Designing a nanobody against isochorismate-pyruvate lyase

The target is isochorismate-pyruvate lyase from Ruminiclostridium, possibly a single domain of the full protein. The site is a largely helical surface where acidic side chains lie among nonpolar and basic ones.

Target sequence: MKEELEAVRAEIDNIDNIIVDSLVKRINCVLKVVKYKTSEEDVIGCDRVKIVLDKVRNKAIEAGGHEEMIVEIYKQIIDVLTDMQLEILRSRNE

Starting nanobody: QVQLVESGGGLVQPGGSLRLSCAASGIISTANYLGWYRQAPGKQRELVARSTRFTPPTYADSVKGRFTISRDNDKSTVYLQMNSLKPEDTAVYYCNIETRRALSSEYDNSWGQGTQVTVSS

A model of the two together, with the target as the first chain:
Amino acid sequence: MKEELEAVRAEIDNIDNIIVDSLVKRINCVLKVVKYKTSEEDVIGCDRVKIVLDKVRNKAIEAGGHEEMIVEIYKQIIDVLTDMQLEILRSRNE
Amino acid sequence: QVQLVESGGGLVQPGGSLRLSCAASGIISTANYLGWYRQAPGKQRELVARSTRFTPPTYADSVKGRFTISRDNDKSTVYLQMNSLKPEDTAVYYCNIETRRALSSEYDNSWGQGTQVTVSS
Repeated sequence: MKEELEAVRAEIDNIDNIIVDSLVKRINCVLKVVKYKTSEEDVIGCDRVKIVLDKVRNKAIEAGGHEEMIVEIYKQIIDVLTDMQLEILRSRNE
Repeated sequence: QVQLVESGGGLVQPGGSLRLSCAASGIISTANYLGWYRQAPGKQRELVARSTRFTPPTYADSVKGRFTISRDNDKSTVYLQMNSLKPEDTAVYYCNIETRRALSSEYDNSWGQGTQVTVSS
């Protein structure tokens, strides 16, 4: 029982390595993209957000489900990275 | 709406120090911008210091090296340490919090009532 829980926790730790690595790479890509943005409208990008959320929903469906949870997680990823970009934009304009 | 209450103002001699506190009624760790502004009589309100989530804080040129903004998220409190105070620092100091609404271009903006700082011999 306890050994089974520890084995599942070790599996989660391995998955977290992949998740964290991919998130760091995504953040670094967004840092490159923000260099080309000149307005808050560019940063917020409502049309792009819809495209990304639709794509990740479909990716989750193809990967075996949980699409509503994945979309909720990606909303947070997008929102946090939008805040980072807005800070960078504001500091450029001050 | 987050309520903000400043404290720590007062009368101080030139060269002295004061520490301003801003107690918030809600969580500040996710606020986009936490700032101190000041307004002297007959002048427009001006930014003194701004703390952000992901980038270094911003200071007005007139206070760089003398003032430090900080925060304690557990106490929902923002601080302004003011050292080497000058008569021109005399003003009402206001605390401000800006929080962006998720996936939006709209901000909620909250201001304190202000605390008076007077630097005079």

Residues are numbered sequentially along each chain, without an antibody numbering scheme. The nanobody's three binding loops, CDR1, CDR2 and CDR3, initially meet the target mainly between D79 and E94. All structures and mutation effects here come from computer prediction, and none is measured. Each step mutates the best design so far and is compared with it.

1. What does T52V do in the binder's CDR2? Result: The variant is predicted to bind more tightly and becomes the best design so far. Valine replaces threonine's hydroxyl with a methyl group and still rests against target E87, while binder R50 gains contact with target R90. A nonpolar group may fit better here, though the contacts say little about why.

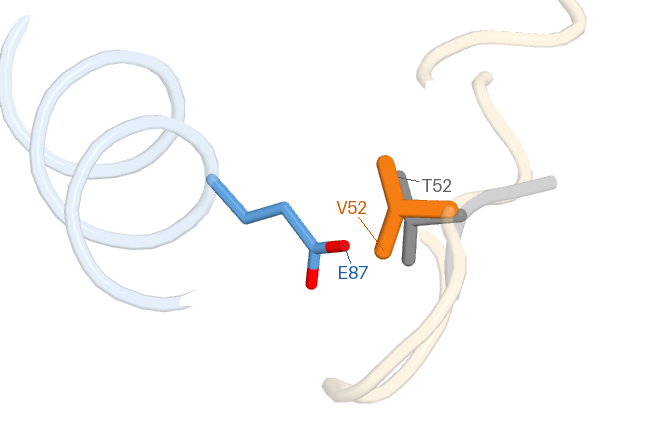
T52V beside target E87, with the old side chain gray, the new one orange and target residues blue. Only one of the repeated predictions is pictured each time, with dashes for its possible hydrogen bonds; some don't hold up in repeat predictions, and the text doesn't count them.

2. What happens with N32K in CDR1 and F54K in CDR2? Result: Predicted binding is far weaker, and the pair is dropped. Binder N32 had hydrogen-bonded to target D83, and F54 had covered target V80, D83, M84 and E87. The variant has no reliable placement. Lysine may replace these contacts poorly despite the nearby acids, but neither mutation can be singled out.

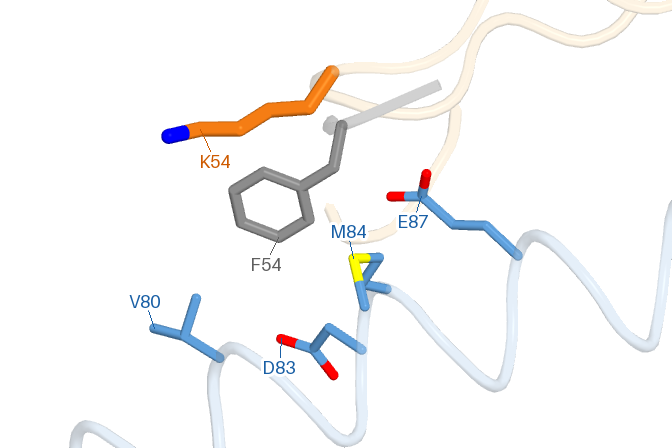
F54K laid onto the earlier design's pose, with target V80, D83, M84 and E87.

3. How do R50N in CDR2 and R100Q in CDR3 fare? Result: Together they are computed to be highly unfavorable and are not kept. The model cannot settle on a bound arrangement. Binder R50 had formed a salt bridge with target E94, and R100 with target D79 and D83. Neutral amides cannot supply that charge pairing, which plausibly explains the loss.

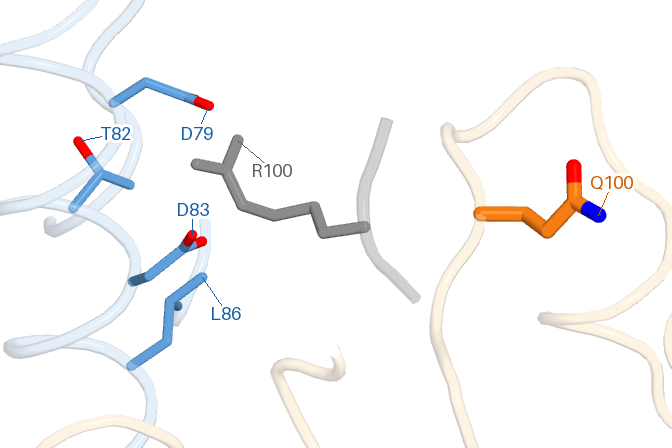
R100Q laid onto the earlier design's pose, with target D79, T82, D83 and L86.

4. What does A102F do in CDR3? Result: The design is predicted to bind more tightly, and F102 is carried forward. Alanine only grazed target D79, whereas the ring lies against K75, Q76 and D79. Binder L103 also gains contact with target I78. The ring probably helps by covering the carbon-rich stems of these polar side chains.

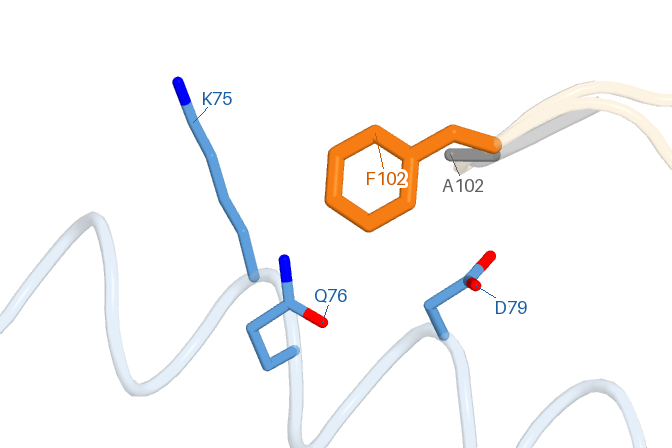
A102F with target K75, Q76 and D79.

5. What follows from F54A in CDR2 with L103I in CDR3? Result: This variant is predicted to bind much more weakly and is discarded. It has no dependable pose. Alanine removes the ring over target V80 and M84, while isoleucine reshapes a residue that sat against target K75, I78 and D79. Either could be responsible.

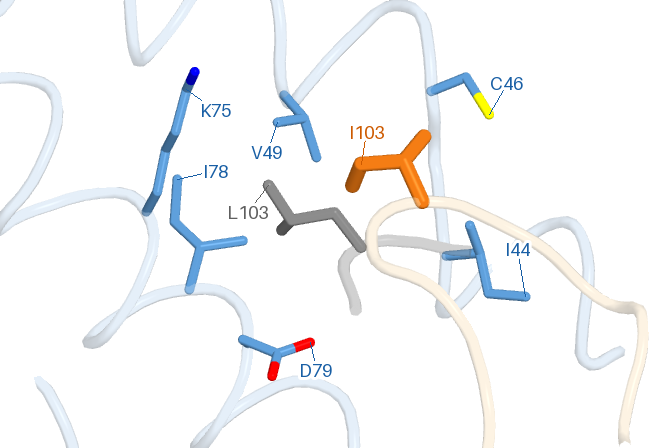
L103I with nearby target residues including K75, I78 and D79.

6. What about E98N and Y107H, both in CDR3? Result: The pair is computed to be strongly unfavorable and is left behind. Binder E98's salt bridge to target R90 disappears, and H107 only brushes R90, where tyrosine also brushed E40 and L86. Binder Y33 gains a hydrogen bond to R90 but leaves target E87, and binder R100 leaves target L86. The lost charge pair is a plausible cause, though it is not isolated.

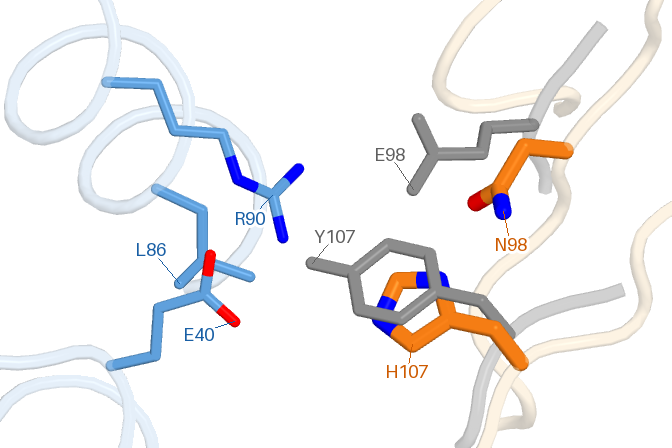
Y107H and E98N with target E40, L86 and R90.

7. How does CDR3 respond to S104Q and Y107W? Result: Predicted binding is about the same, so neither is kept. Glutamine, like serine, hardly reaches target I44. Tryptophan hydrogen-bonds to target E40 and leans on L86, and binder Y33 adds a hydrogen bond to L86's backbone. The contacts do not explain why these additions bring no net gain.

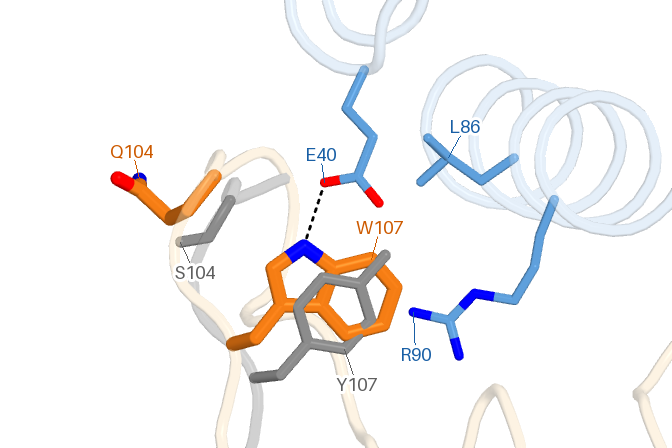
Y107W and S104Q, with target E40, L86 and R90.

8. What does F102N do in CDR3? Result: Much weaker binding is predicted, so phenylalanine stays. Asparagine retains contact with target D79 but loses K75 and Q76, and binder L103 slips off target I78. This largely undoes step 4 and suggests that a broad side chain suits this patch better than a small one.

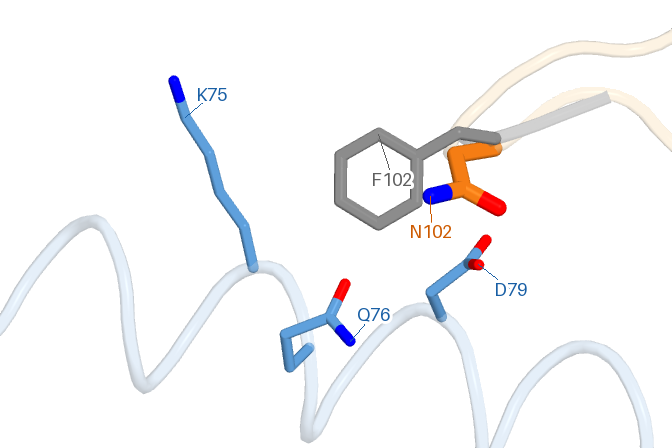
F102N with target K75, Q76 and D79.

9. What is the effect of S105A in CDR3? Result: The mutation is computed to be roughly neutral and is not adopted. Both serine and alanine only skim target I44, so the hydroxyl appears to contribute little.

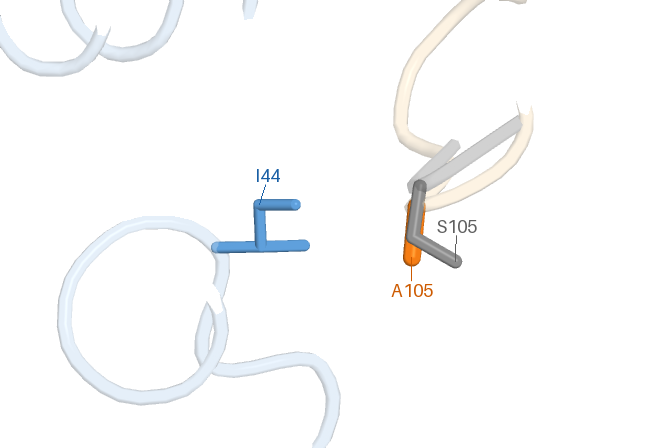
S105A beside target I44.

10. What happens with N32D in CDR1 and E98L in CDR3? Result: The combination is predicted to bind far more weakly and is rejected. No trustworthy pose emerges. Aspartate puts a negative charge where the binder hydrogen-bonded to acidic target D83, and leucine cannot form a salt bridge with target R90. Both could contribute.

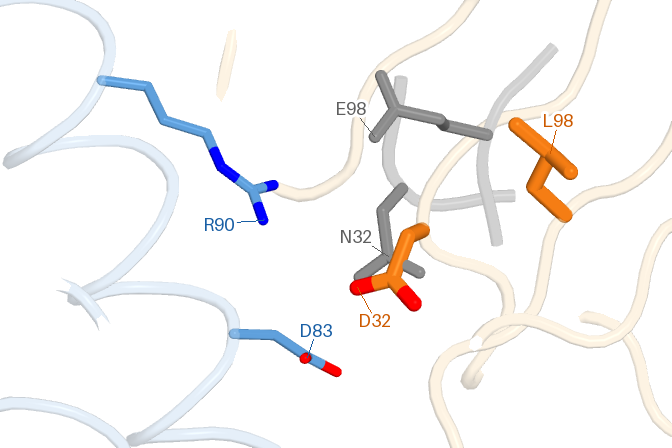
N32D and E98L with target D83 and R90.

11. What does L103I do on its own? Result: It is computed to be highly unfavorable, and leucine is retained. The binder's leucine had fitted against target K75, I78 and D79, with a backbone hydrogen bond to D79; the variant cannot be placed reliably. Isoleucine is similarly nonpolar but branches nearer the backbone, so shape probably matters. This mutation could account for step 5, leaving the effect of F54A unknown.

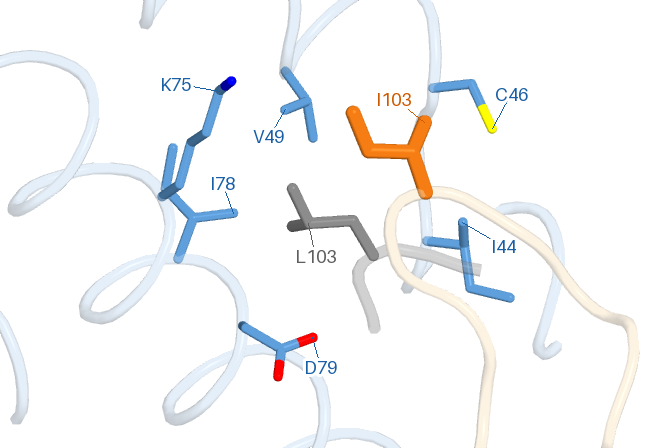
L103I with target I44, C46, V49, K75, I78 and D79.

12. How do R53M in CDR2 and E98Q in CDR3 fare? Result: Predicted binding falls sharply, and both are dropped. The bound arrangement becomes uncertain. The mutations remove the charges that paired binder R53 with target D83 and binder E98 with target R90. Similar size seems not to replace charge, though the two effects cannot be separated.

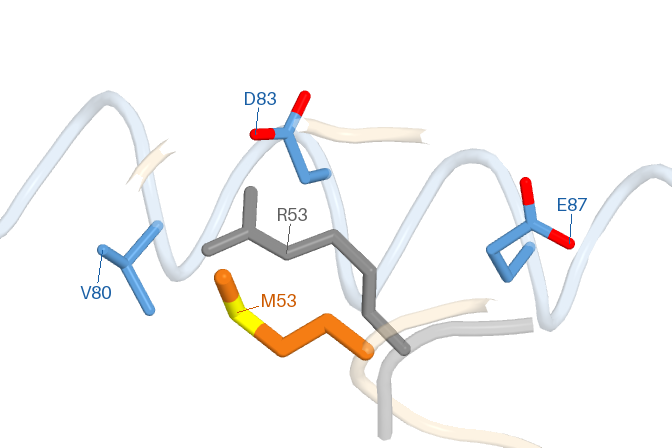
R53M with target V80, D83 and E87.

13. What comes of Y33F in CDR1 with Y107W in CDR3? Result: The variant is predicted to bind more tightly and becomes the best design so far. Binder F33 keeps tyrosine's contacts with target E87 and R90 and adds L86. W107 also settles against L86, which Y107 only grazed. Better coverage of this nonpolar residue may explain the gain. Y107W brought no net change alongside S104Q, but neither of the present mutations is tested alone.

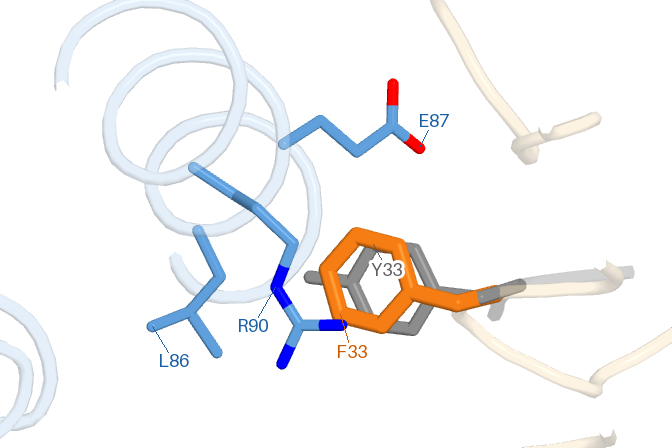
Y33F with target L86, E87 and R90.

14. What does L103S do in CDR3? Result: The change is computed to be strongly unfavorable and is discarded. Serine gives up target K75, I78 and D79 and merely brushes I44, C46 and V49. Binder R100 loses target T82 and its hydrogen bond to D79's backbone, and F102 loses target Q76, although W107 gains target E40. Together with L103I, this suggests that leucine's particular shape holds the loop in place.

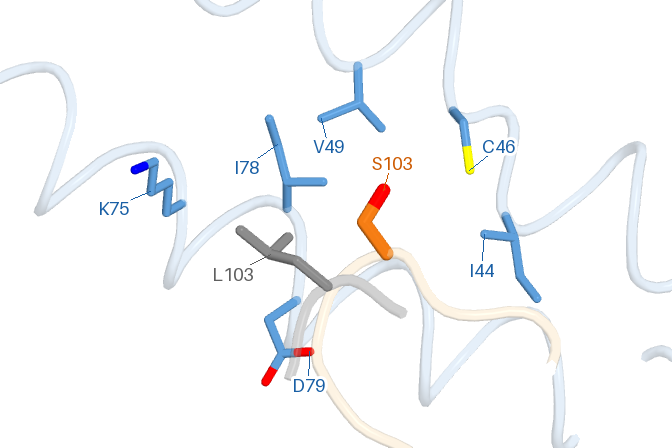
L103S with target I44, C46, V49, K75, I78 and D79.

15. What is the effect of F33N in CDR1? Result: The design is predicted to bind more weakly, so F33 remains. Asparagine hydrogen-bonds to target R90 but loses the ring's packing across L86, E87 and R90. The polar bond apparently does not make up for that surface.

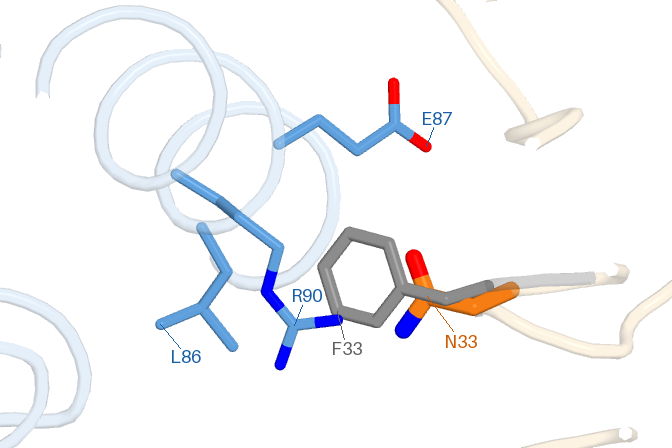
F33N with target L86, E87 and R90.

16. What happens with R100F in CDR3? Result: Far weaker binding is predicted, and arginine is kept. The model finds no convincing pose. Binder R100 had formed salt bridges with target D79 and D83, hydrogen-bonded to D79's backbone and touched T82. Phenylalanine offers bulk without charge or side-chain hydrogen bonds, which likely suits this acidic spot poorly, in keeping with step 3.

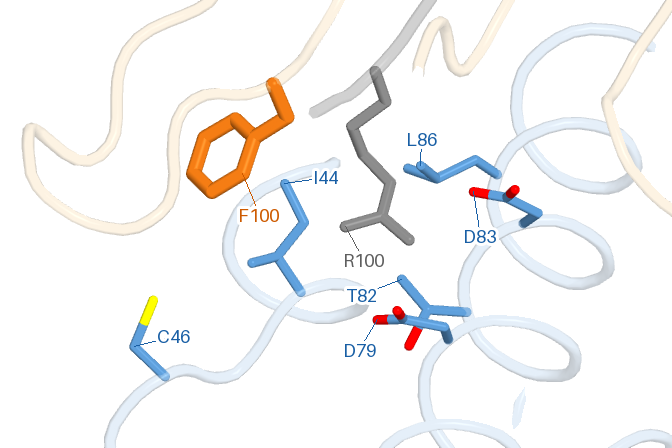
R100F with nearby target residues including D79, T82, D83 and L86.

17. How do T55R in CDR2 and S105A in CDR3 fare? Result: Computed binding hardly changes, and neither is carried forward. Binder R55 keeps the backbone hydrogen bond to target E87 and trades threonine's other hydrogen bond for packing against E87 and I88, without forming a salt bridge. A105 moves into contact with target I44. Small gains and losses may cancel.

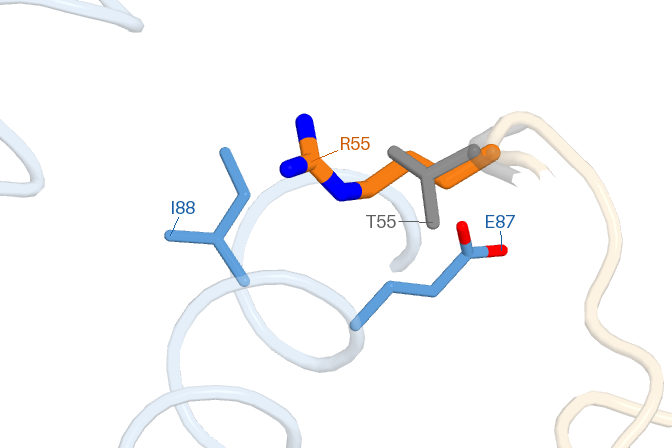
T55R with target E87 and I88.

18. What does F102N do with F33 and W107 present? Result: It is computed to be very unfavorable, as in step 8, and is dropped. Binder N102 touches target D79 but loses K75 and Q76. The newer rings elsewhere apparently cannot compensate.

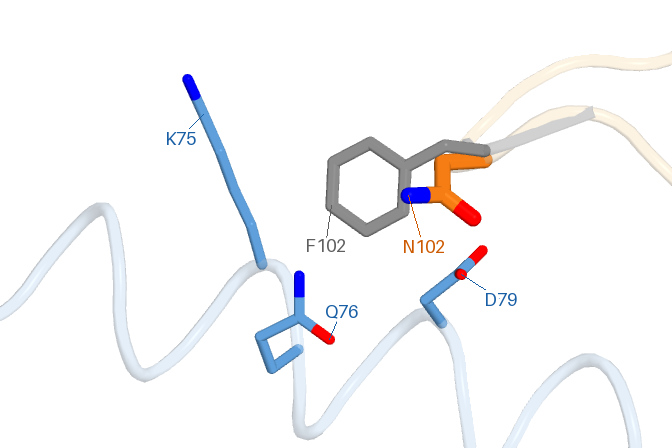
F102N beside target K75, Q76 and D79.

19. And what does S105A alone do in this background? Result: Predicted binding is essentially unchanged, so serine stays. Alanine now sits against target I44, which serine scarcely reached, but this small contact seems to add little.

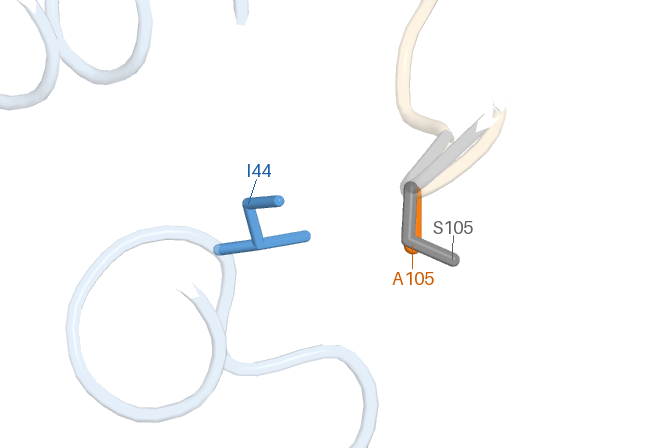
S105A with target I44.

The best design overall comes from step 13 and carries Y33F, T52V, A102F and Y107W. It is predicted to bind much more tightly than the starting nanobody, with moderate confidence in the modelled interface.

Final nanobody: QVQLVESGGGLVQPGGSLRLSCAASGIISTANFLGWYRQAPGKQRELVARSVRFTPPTYADSVKGRFTISRDNDKSTVYLQMNSLKPEDTAVYYCNIETRRFLSSEWDNSWGQGTQVTVSS

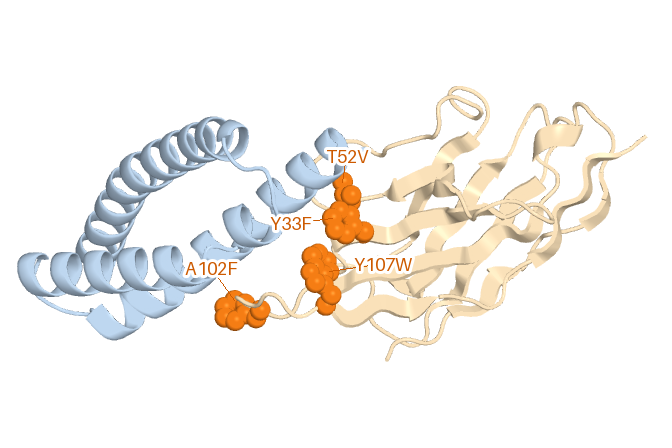
The whole final complex, with the target pale blue, the binder pale orange and side chains that differ from the start shown as orange spheres.

So what does this target want from a binder? The predictions favor matched charges surrounded by well-fitted nonpolar side chains. The clearest preferences are in CDR3: arginine at binder position 100 for target D79 and D83, a broad ring at 102 over K75 and Q76, and leucine at 103 against I78. They also favor valine at binder position 52 beside target E87, and phenylalanine at 33, adopted together with tryptophan at 107, over L86.

Binder N32 and R53 facing target D83, R50 facing E94, E98 facing R90, and F54 over V80 and M84 also look worth preserving, although each was changed only alongside another mutation. Binder positions 55, 104 and 105 appear tolerant of the substitutions tried. The predictions argue against removing salt-bridging charges, replacing the rings at 33 or 102 with a small polar group, and shrinking or reshaping L103, even to isoleucine.